A binder for this site on a response regulator from Parasphingorhabdus sp. has to deal with two kinds of chemistry at once. Greasy leucine and methionine side chains lie along a helix right beside negatively charged glutamates, and a neighbouring strand exposes its backbone. Covering such a surface means displacing water from both nonpolar and charged groups.

The target sequence: MSWYESMRVLIVEDELLVAMEMESILQSNGIAVSGCASNIAEAQDIVQERECNFALVDINLADGDSGLSLASWLAEQNIPSLHVSGNCPADRDATSAVGCLRKPFSPGDLIGSLKAVQAVLVDTSPKTLPSGLALF

The starting design, a 69-residue minibinder: SNTFKMKKKTPAEYRALVAQYERVLRAHAAQVVRDAESGRLDDAEEGARDLVMRLGVLALLKQFLRDAE

The predicted pose of the binder on its target:
Amino acid sequence: MSWYESMRVLIVEDELLVAMEMESILQSNGIAVSGCASNIAEAQDIVQERECNFALVDINLADGDSGLSLASWLAEQNIPSLHVSGNCPADRDATSAVGCLRKPFSPGDLIGSLKAVQAVLVDTSPKTLPSGLALF
Amino acid sequence: SNTFKMKKKTPAEYRALVAQYERVLRAHAAQVVRDAESGRLDDAEEGARDLVMRLGVLALLKQFLRDAE
């Protein structure tokens, strides 16, 4: 089974075009998307309604919501997350996410980041990291 | 079912997003052509695949516009 076939990814991003591109990139690569949300309440609804085992979470969300707070809640649900943000945190202690991918990113950067994170989650070493990816 | 839980936008807002994304697509297509003309054929091929993905986004965005009208 390929590294991506069991993934069911929640996308949390308040800019519609960015969320649509992220979804399209994942689906074009055979990665299932559980849903797209713009704030914490929407994300929590999706988690309750559908199977999610990973999340891509922007730090600055709609309605003043924080992706840092959402990452903590997701961790409590045993859902690891990766931030995707123009303003990645310098301090790994600021977030429960496993890393951060800096915007802007290419489709290859997003897929490569998921592959690297998946390797870390199954206790293997990722071979290469996109230049915009920080793992915590 | 609807995978996007995000708040609905007005038709005018969706038209603006469509126009914005069409500009992105035009710039991307131009880069693919420049790569091909410069002999960077692997880059041009990758860009062409990315363009196909982005056409899917445009189609979905236009569907959101139709649903809002």
């Amino acid at each position: 089974m390929s590294w991506y076939e069991s993934m069911r990814v929640l996308i949390v991003e308040d800019e519609l075009l960015v969320a649509m591109e992220m979804e399209s990139i994942l689906q074009s690569n055979g990665i299932a998307v559980s849903g797209c949300a713009s704030n914490i309440a929407e994300a929590q609804d999706i988690v309750q309604e559908r199977e999610c085992n990973f999340a891509l979470v922007d730090i600055n969300l709609a309605d003043g919501d924080s992706g840092l707070s959402l990452a903590s809640w997701l961790a409590e649900q045993n859902i690891p997350s990766l931030h995707v943000s123009g303003n990645c945190p310098a301090d790994r202690d600021a977030t429960s996410a496993v890393g951060c991918l800096r915007k802007p990113f290419s489709p290859g950067d997003l897929i490569g980041s998921l592959k690297a994170v998946q390797a870390v989650l199954v206790d293997t070493s990722p071979k290469t990291l996109p230049s915009g990816l920080a793992l915590f | 079912s609807n995978t996007f839980k995000m708040k609905k936008k007005t038709p005018a807002e969706y038209r603006a997003l469509v126009a914005q994304y069409e500009r992105v697509l035009r710039a991307h297509a131009a880069q693919v052509v420049r790569d091909a003309e410069s002999g960077r054929l692997d880059d041009a091929e990758e860009g062409a695949r990315d363009l196909v993905m982005r056409l899917g986004v445009l189609a979905l965005l236009k569907q959101f516009l139709r649903d809002a009208e």

Every structure and binding outcome here was computed, and none was measured.

In the starting model, the binder's N-terminal loop ran along the target strand containing Cys36. Its first helix met the target's Leu17 and Glu21, while its second lay across a stretch of the target from Leu16 to Ile25. A script chose the substitutions, making each trial's changes to the best design so far, the incumbent.

## Trial 1: D50N

The D50N variant was predicted to associate with the target about as readily as the starting design. On the binder's second helix, Asn50 rested against target Pro107 just as the aspartate had, although a backbone hydrogen bond between binder Met53 and target Ser24 disappeared. The negative charge seemed to matter little, and the starting design stayed.

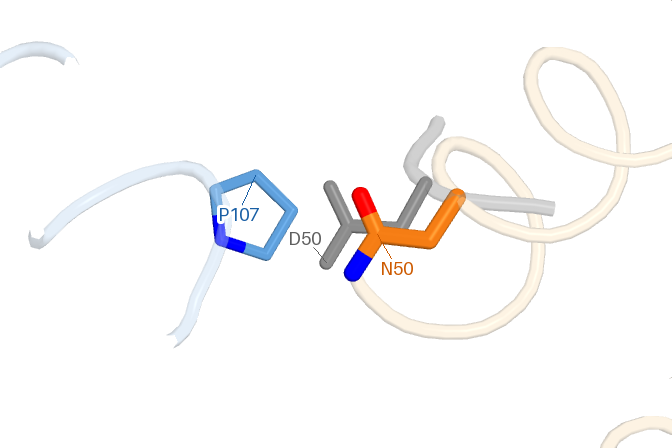
D50N beside target Pro107, with the old side chain in gray, the new one in orange and the target in blue. Each close-up shows one of several predicted models, with close polar atoms joined by dashes; the text goes by what most predictions agree on, which may be fewer bonds.

## Trial 2: M53Q

With M53Q, the binder was expected to bind about as strongly as the incumbent. Glutamine kept this second-helix position against target Ser24 and Ile25, without the backbone hydrogen bond to Ser24. A neutral, polar side chain of similar length could apparently stand in for methionine, but it was not adopted.

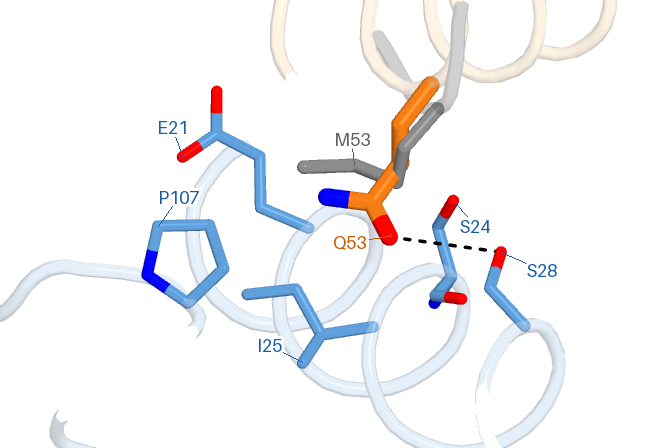
M53Q with target Glu21, Ser24, Ile25, Ser28 and Pro107.

## Trial 3: F4I

Predicted binding held roughly steady with F4I. In the binder's loop, Phe4 had touched target Leu16, Ala19, Met20, Glu23 and Cys36, and the smaller isoleucine reached all but Leu16. The loop lost its backbone pairing with Cys36 but gained hydrogen bonds to target Glu23 and Gln27, which may have compensated. Phe4 was retained.

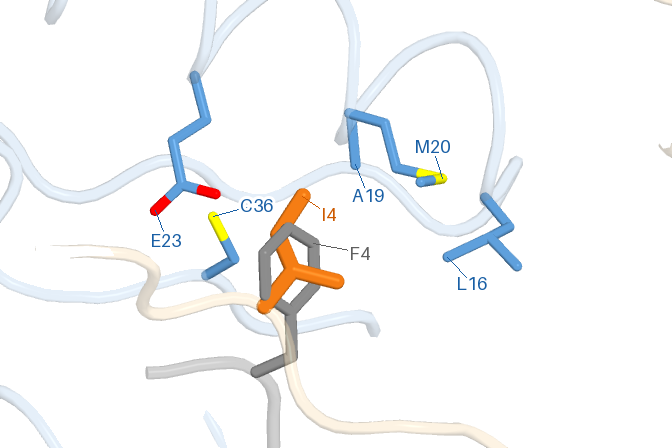
F4I among target Leu16, Ala19, Met20, Glu23 and Cys36.

## Trial 4: T3R+D50N

The T3R+D50N variant was modelled as associating more readily than the incumbent. In the binder's loop, Arg3 replaced threonine's hydrogen bond to target Glu23 with a salt bridge and preserved the backbone pairing with target Cys36. Binder Asn50 stayed against target Pro107, and binder Met6 picked up target Ala19.

Since D50N alone had changed little, the gain plausibly came from arginine, by itself or together with Asn50. Both substitutions were carried forward.

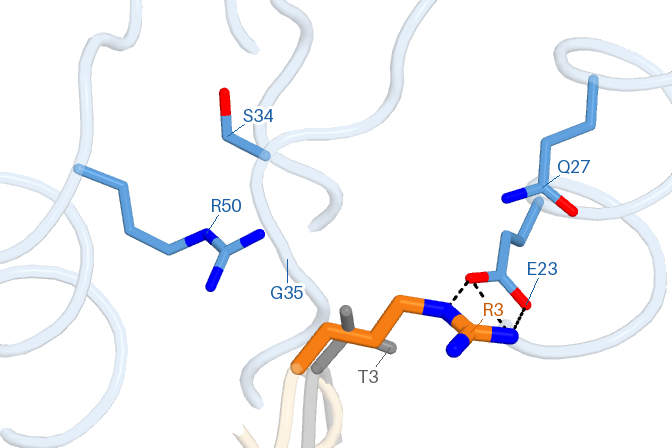
T3R with target Glu23, Gln27, Ser34, Gly35 and Arg50.

## Trial 5: L60Q

The L60Q variant was predicted to bind more strongly, and became the incumbent. Both leucine and glutamine at this second-helix position lay against target Met20, while binder Met6 gained a contact with target Cys36. An amide may suit the border between greasy and polar surface, but the contacts did not clearly explain the gain.

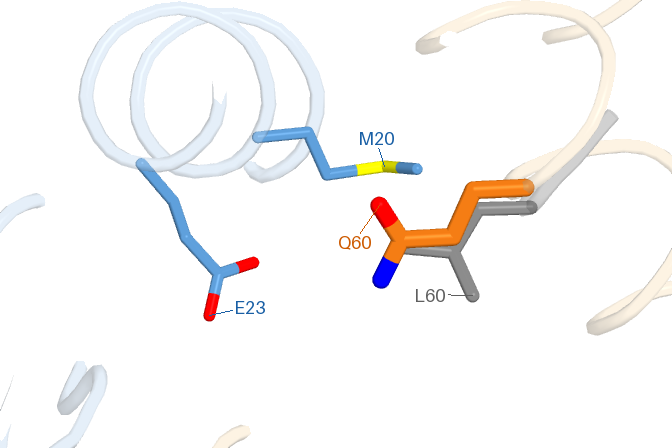
L60Q beside target Met20 and Glu23.

## Trial 6: Y21M

Computed binding deteriorated sharply with Y21M, which was discarded. Tyr21, on the binder's first helix, had pressed against target Leu17 and Glu21 and hydrogen-bonded to the glutamate. Methionine still touched Glu21 but lost both that bond and the leucine contact. Tyrosine's combination of ring and hydroxyl probably suited this mixed patch.

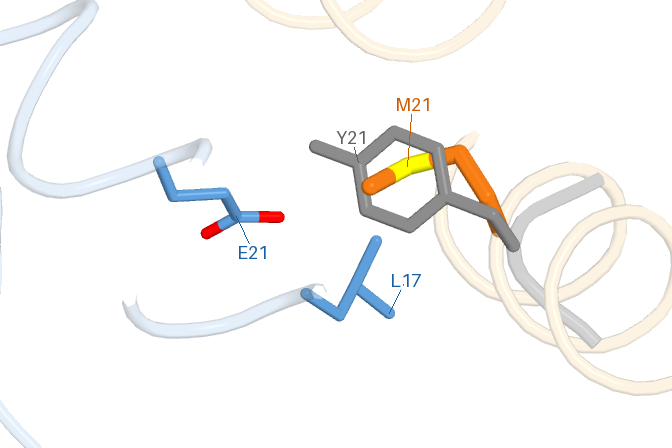
Y21M with target Leu17 and Glu21.

## Trial 7: R3E+L61Y

The R3E+L61Y variant was predicted to associate far less readily than the incumbent. Binder Glu3 lost the salt bridge to target Glu23 and the backbone pairing with Cys36, and only grazed target Glu42. On the second helix, Tyr61 added target Leu16 to the Leu17 and Met20 contacts that leucine had made. The binder shifted, and its Lys5 also came unpaired from the strand.

Charge repulsion, the bulkier ring or both could have been responsible. Neither substitution was kept.

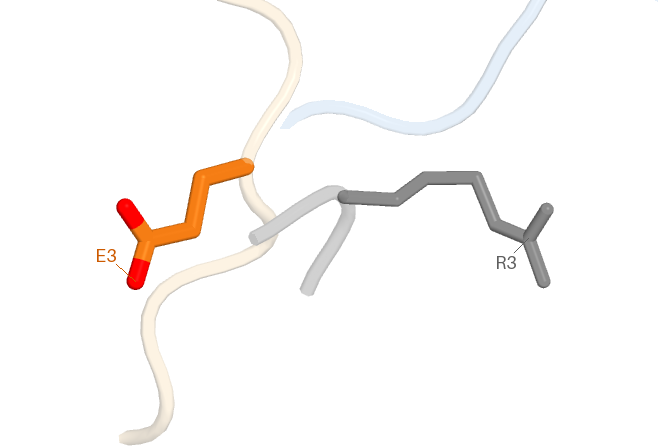
R3E, with the old binder superimposed on the new pose and no target residue near enough to draw.

## Trial 8: K5R

The K5R variant was expected to bind about as strongly as the incumbent. Like lysine at this loop position, arginine paired with the backbone of target Cys36, lay along Glu42 and Ile46, and formed a salt bridge with Glu49. It also came near the target's positively charged Arg50, perhaps cancelling any benefit. Lys5 stayed.

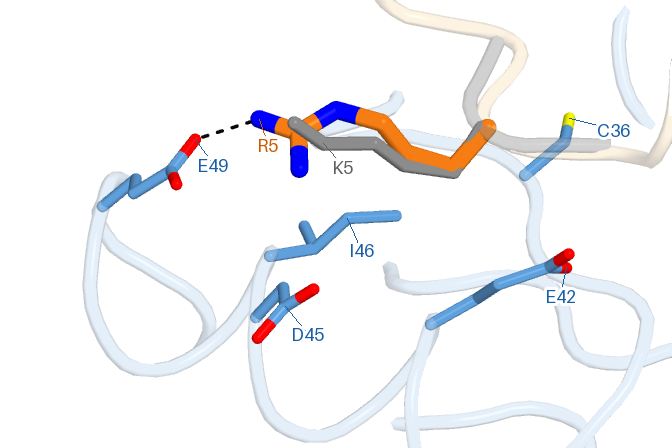
K5R with target Cys36, Glu42, Asp45, Ile46 and Glu49.

## Trial 9: Y21W

Modelled binding deteriorated with Y21W, so the binder kept Tyr21. Tryptophan still covered target Leu17 and Glu21 but made no hydrogen bond to the glutamate, which also lost touch with binder Val57. The setback was smaller than with methionine, suggesting that an aromatic ring did part of tyrosine's job.

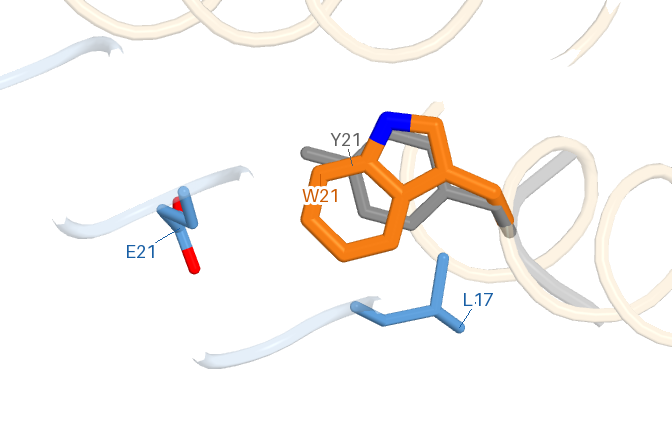
Y21W beside target Leu17 and Glu21.

## Trial 10: K9L

The K9L variant was computed to associate less readily than the incumbent and was dropped. Lys9 in the binder's loop had leaned on target Leu16, which the new leucine scarcely reached. Lysine's long, flexible hydrocarbon stem may have served this nonpolar contact better than a shorter, branched side chain could.

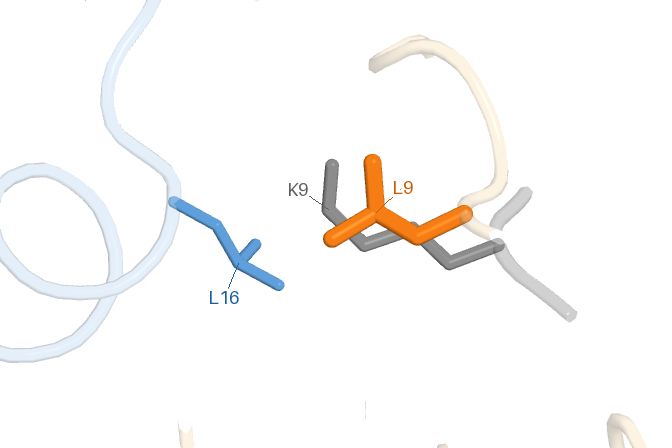
K9L next to target Leu16.

## Trial 11: R54Y

The R54Y variant was predicted to bind far less strongly than the incumbent. Arg54, on the binder's second helix, had formed a salt bridge with target Glu21, something a neutral tyrosine cannot do. The variant could not be placed reliably on the target, so the missing charge is only a likely explanation. Arg54 remained.

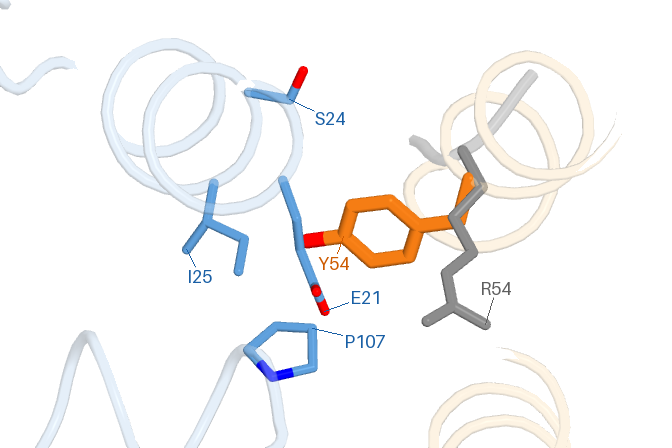
R54Y with target Glu21, Ser24, Ile25 and Pro107.

## Trial 12: K5T

Predicted binding fell with K5T, and the incumbent stood. Threonine hydrogen-bonded to target Glu42 and the backbone of Cys36, but gave up lysine's contact with target Ile46 and its salt bridge to Glu49. The binder's neighbouring Arg3 and Met6 also lost contacts. Given that arginine had been tolerated, this position seemed to prefer a long, positive side chain.

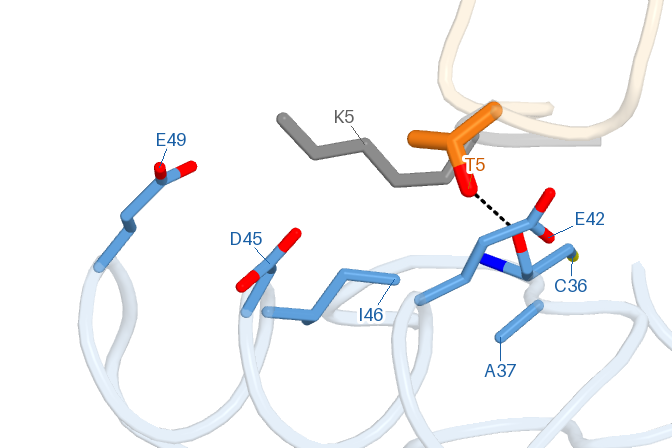
K5T among target Cys36, Ala37, Glu42, Asp45, Ile46 and Glu49.

## Trial 13: L17F+Y21H

The L17F+Y21H variant was modelled as associating far less readily than the incumbent and was set aside. On the first helix, the binder's Leu17 and Tyr21 had both touched the target's own Leu17, with the tyrosine also bonding to target Glu21. No trustworthy arrangement emerged for the variant. Phenylalanine may have crowded the patch, or histidine fallen short of the glutamate, but their effects could not be separated.

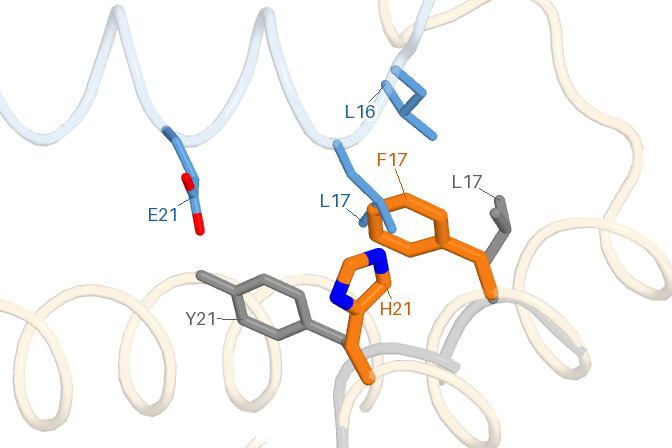
L17F+Y21H overlaid on the earlier design's pose, with target Leu16, Leu17 and Glu21.

## Trial 14: M53R

With M53R, the binder was predicted to bind more strongly than the incumbent. Arginine preserved methionine's contacts with target Ser24 and Ile25, extended to Ser28, hydrogen-bonded to Ser24 and formed a salt bridge with Glu21. Binder Val57 lost contact with that glutamate.

Neutral glutamine had made little difference here in an earlier design, so the benefit probably came from arginine's charge and reach. This variant became the incumbent.

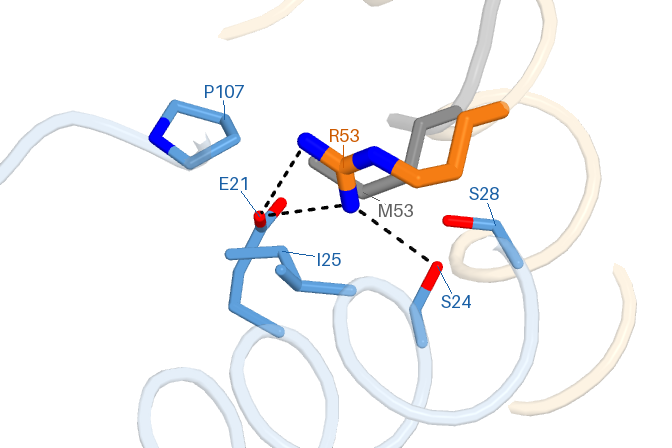
M53R with target Glu21, Ser24, Ile25, Ser28 and Pro107.

## Trial 15: R53F

Computed binding deteriorated steeply with R53F, and Arg53 stayed. The ring touched target Glu21, Ser24, Ile25 and Pro107, and a backbone hydrogen bond linked the residue to Ser24, but the salt bridge was gone. Packing was also lost between binder Arg54 and target Glu21, and between binder Tyr14 and target Leu16. Covering a carboxylate with a nonpolar ring was probably a poor exchange for pairing its charge.

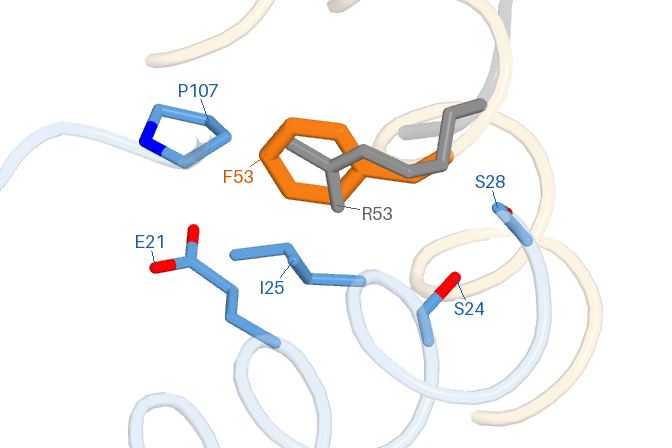
R53F among target Glu21, Ser24, Ile25, Ser28 and Pro107.

## Trial 16: L61K

The L61K variant was expected to associate far less readily than the incumbent and was rejected. Binder Leu61 had sat against target Leu17 and Met20, whereas the lysine variant had no dependable position on the target. The likely obstacle was the cost of stripping water from a charged amine to bury it among greasy side chains.

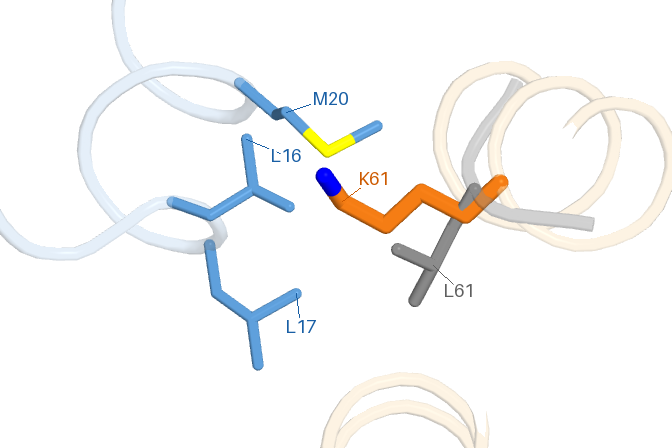
L61K superimposed on the earlier design's pose, with target Leu16, Leu17 and Met20.

## Trial 17: N2S+V57E

The N2S+V57E variant was predicted to bind far less strongly than the incumbent. In the binder's loop, Asn2 had only brushed target Arg50, while Val57 on the second helix had rested on target Met20. The new complex was too uncertain to read contacts from. A glutamate facing methionine, near the target's acidic Glu21, is a plausible culprit, but neither substitution was tested alone. Both were dropped.

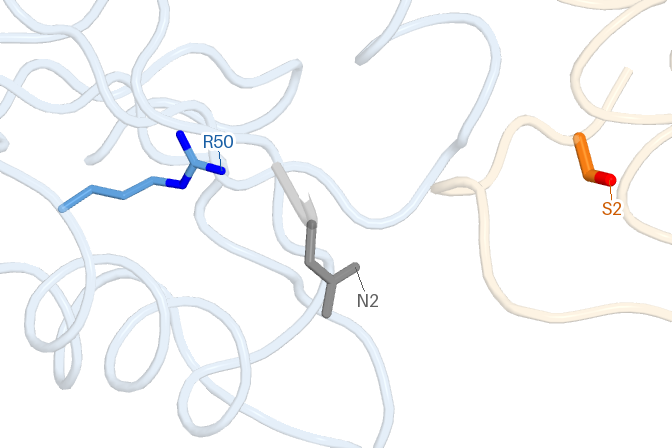
N2S near target Arg50, with the variant overlaid on the earlier design's pose.

## Trial 18: K5R

Modelled binding held about steady when K5R was tried on the incumbent that now carried Arg53. Arginine again reproduced lysine's interactions, including the salt bridge to target Glu49, and again approached target Arg50. Binder Phe4 gained contact with target Ala19 as binder Met6 let go of Ala19 and Cys36. Lys5 was kept.

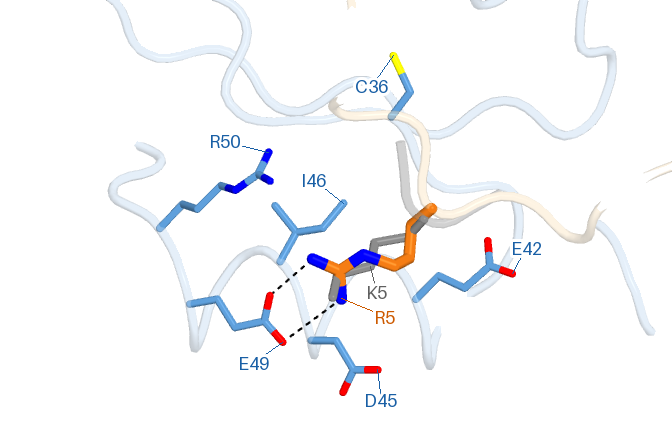
K5R with target Cys36, Glu42, Asp45, Ile46, Glu49 and Arg50.

## Trial 19: R3T+K5R

The R3T+K5R variant was predicted to associate about as readily as the incumbent, which remained in place. Binder Thr3 exchanged the salt bridge to target Glu23 for a hydrogen bond and lost contact with Ser34 and Gly35, but stayed paired with Cys36. Binder Arg5 behaved as it had alone. The salt bridge from position 3 therefore appeared dispensable in this background, whatever it had contributed earlier.

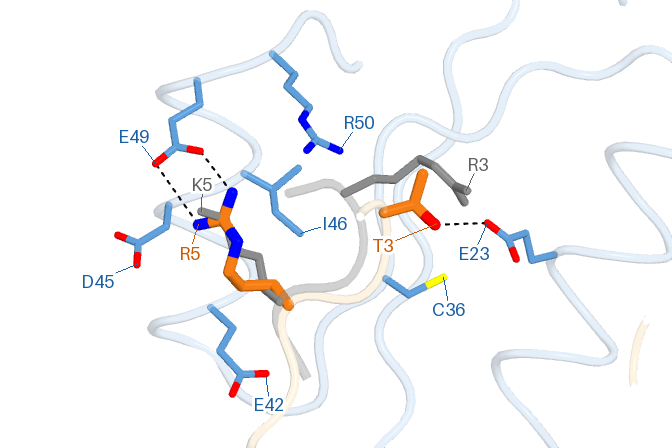
R3T+K5R with target Glu23, Cys36, Glu42, Asp45, Ile46, Glu49 and Arg50.

## The best design

The best design came from trial 14 and carried T3R+D50N+M53R+L60Q. Its predicted binding was far better than that of the starting design, and its interface was modelled with confidence.

Its sequence: SNRFKMKKKTPAEYRALVAQYERVLRAHAAQVVRDAESGRLDDAEEGARNLVRRLGVLAQLKQFLRDAE

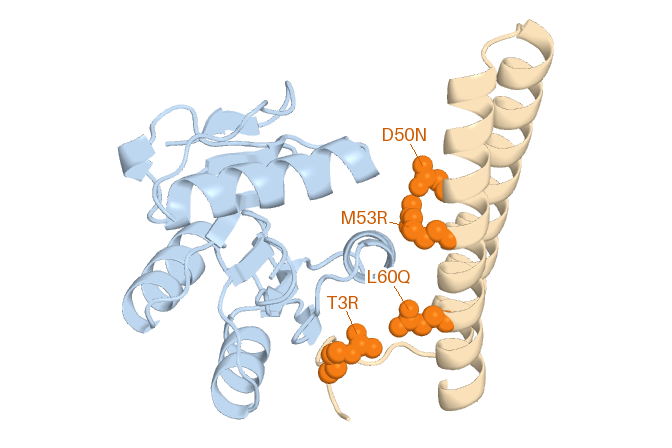
The whole final complex, with the target in pale blue, the binder in pale orange and the side chains that differ from the start as orange spheres.

## What this target wants

The predictions favored a largely nonpolar cover for target Leu16, Leu17 and Met20. The binder supplied it through Phe4, Met6, Leu17, Val57, Leu61 and Phe64, although Met6 and Phe64 were never varied. Greasier was not always better: lysine outperformed leucine at binder position 9, as did glutamine at position 60.

Around target Glu21, they favored long, positive side chains and a hydrogen-bonding ring: arginine at binder positions 53 and 54, and tyrosine at 21. Along the target strand, they favored a loop lying against Cys36, with lysine or arginine at binder position 5 reaching target Glu49. Arginine or threonine at binder position 3 could partner target Glu23.

The changes to avoid, by these predictions, were aromatic rings in place of the binder's Arg53 or Arg54, replacement of its Tyr21, a short side chain at position 5 and lysine at 61. Glutamate at binder positions 3 and 57 also looked risky, though each was tried only alongside another substitution.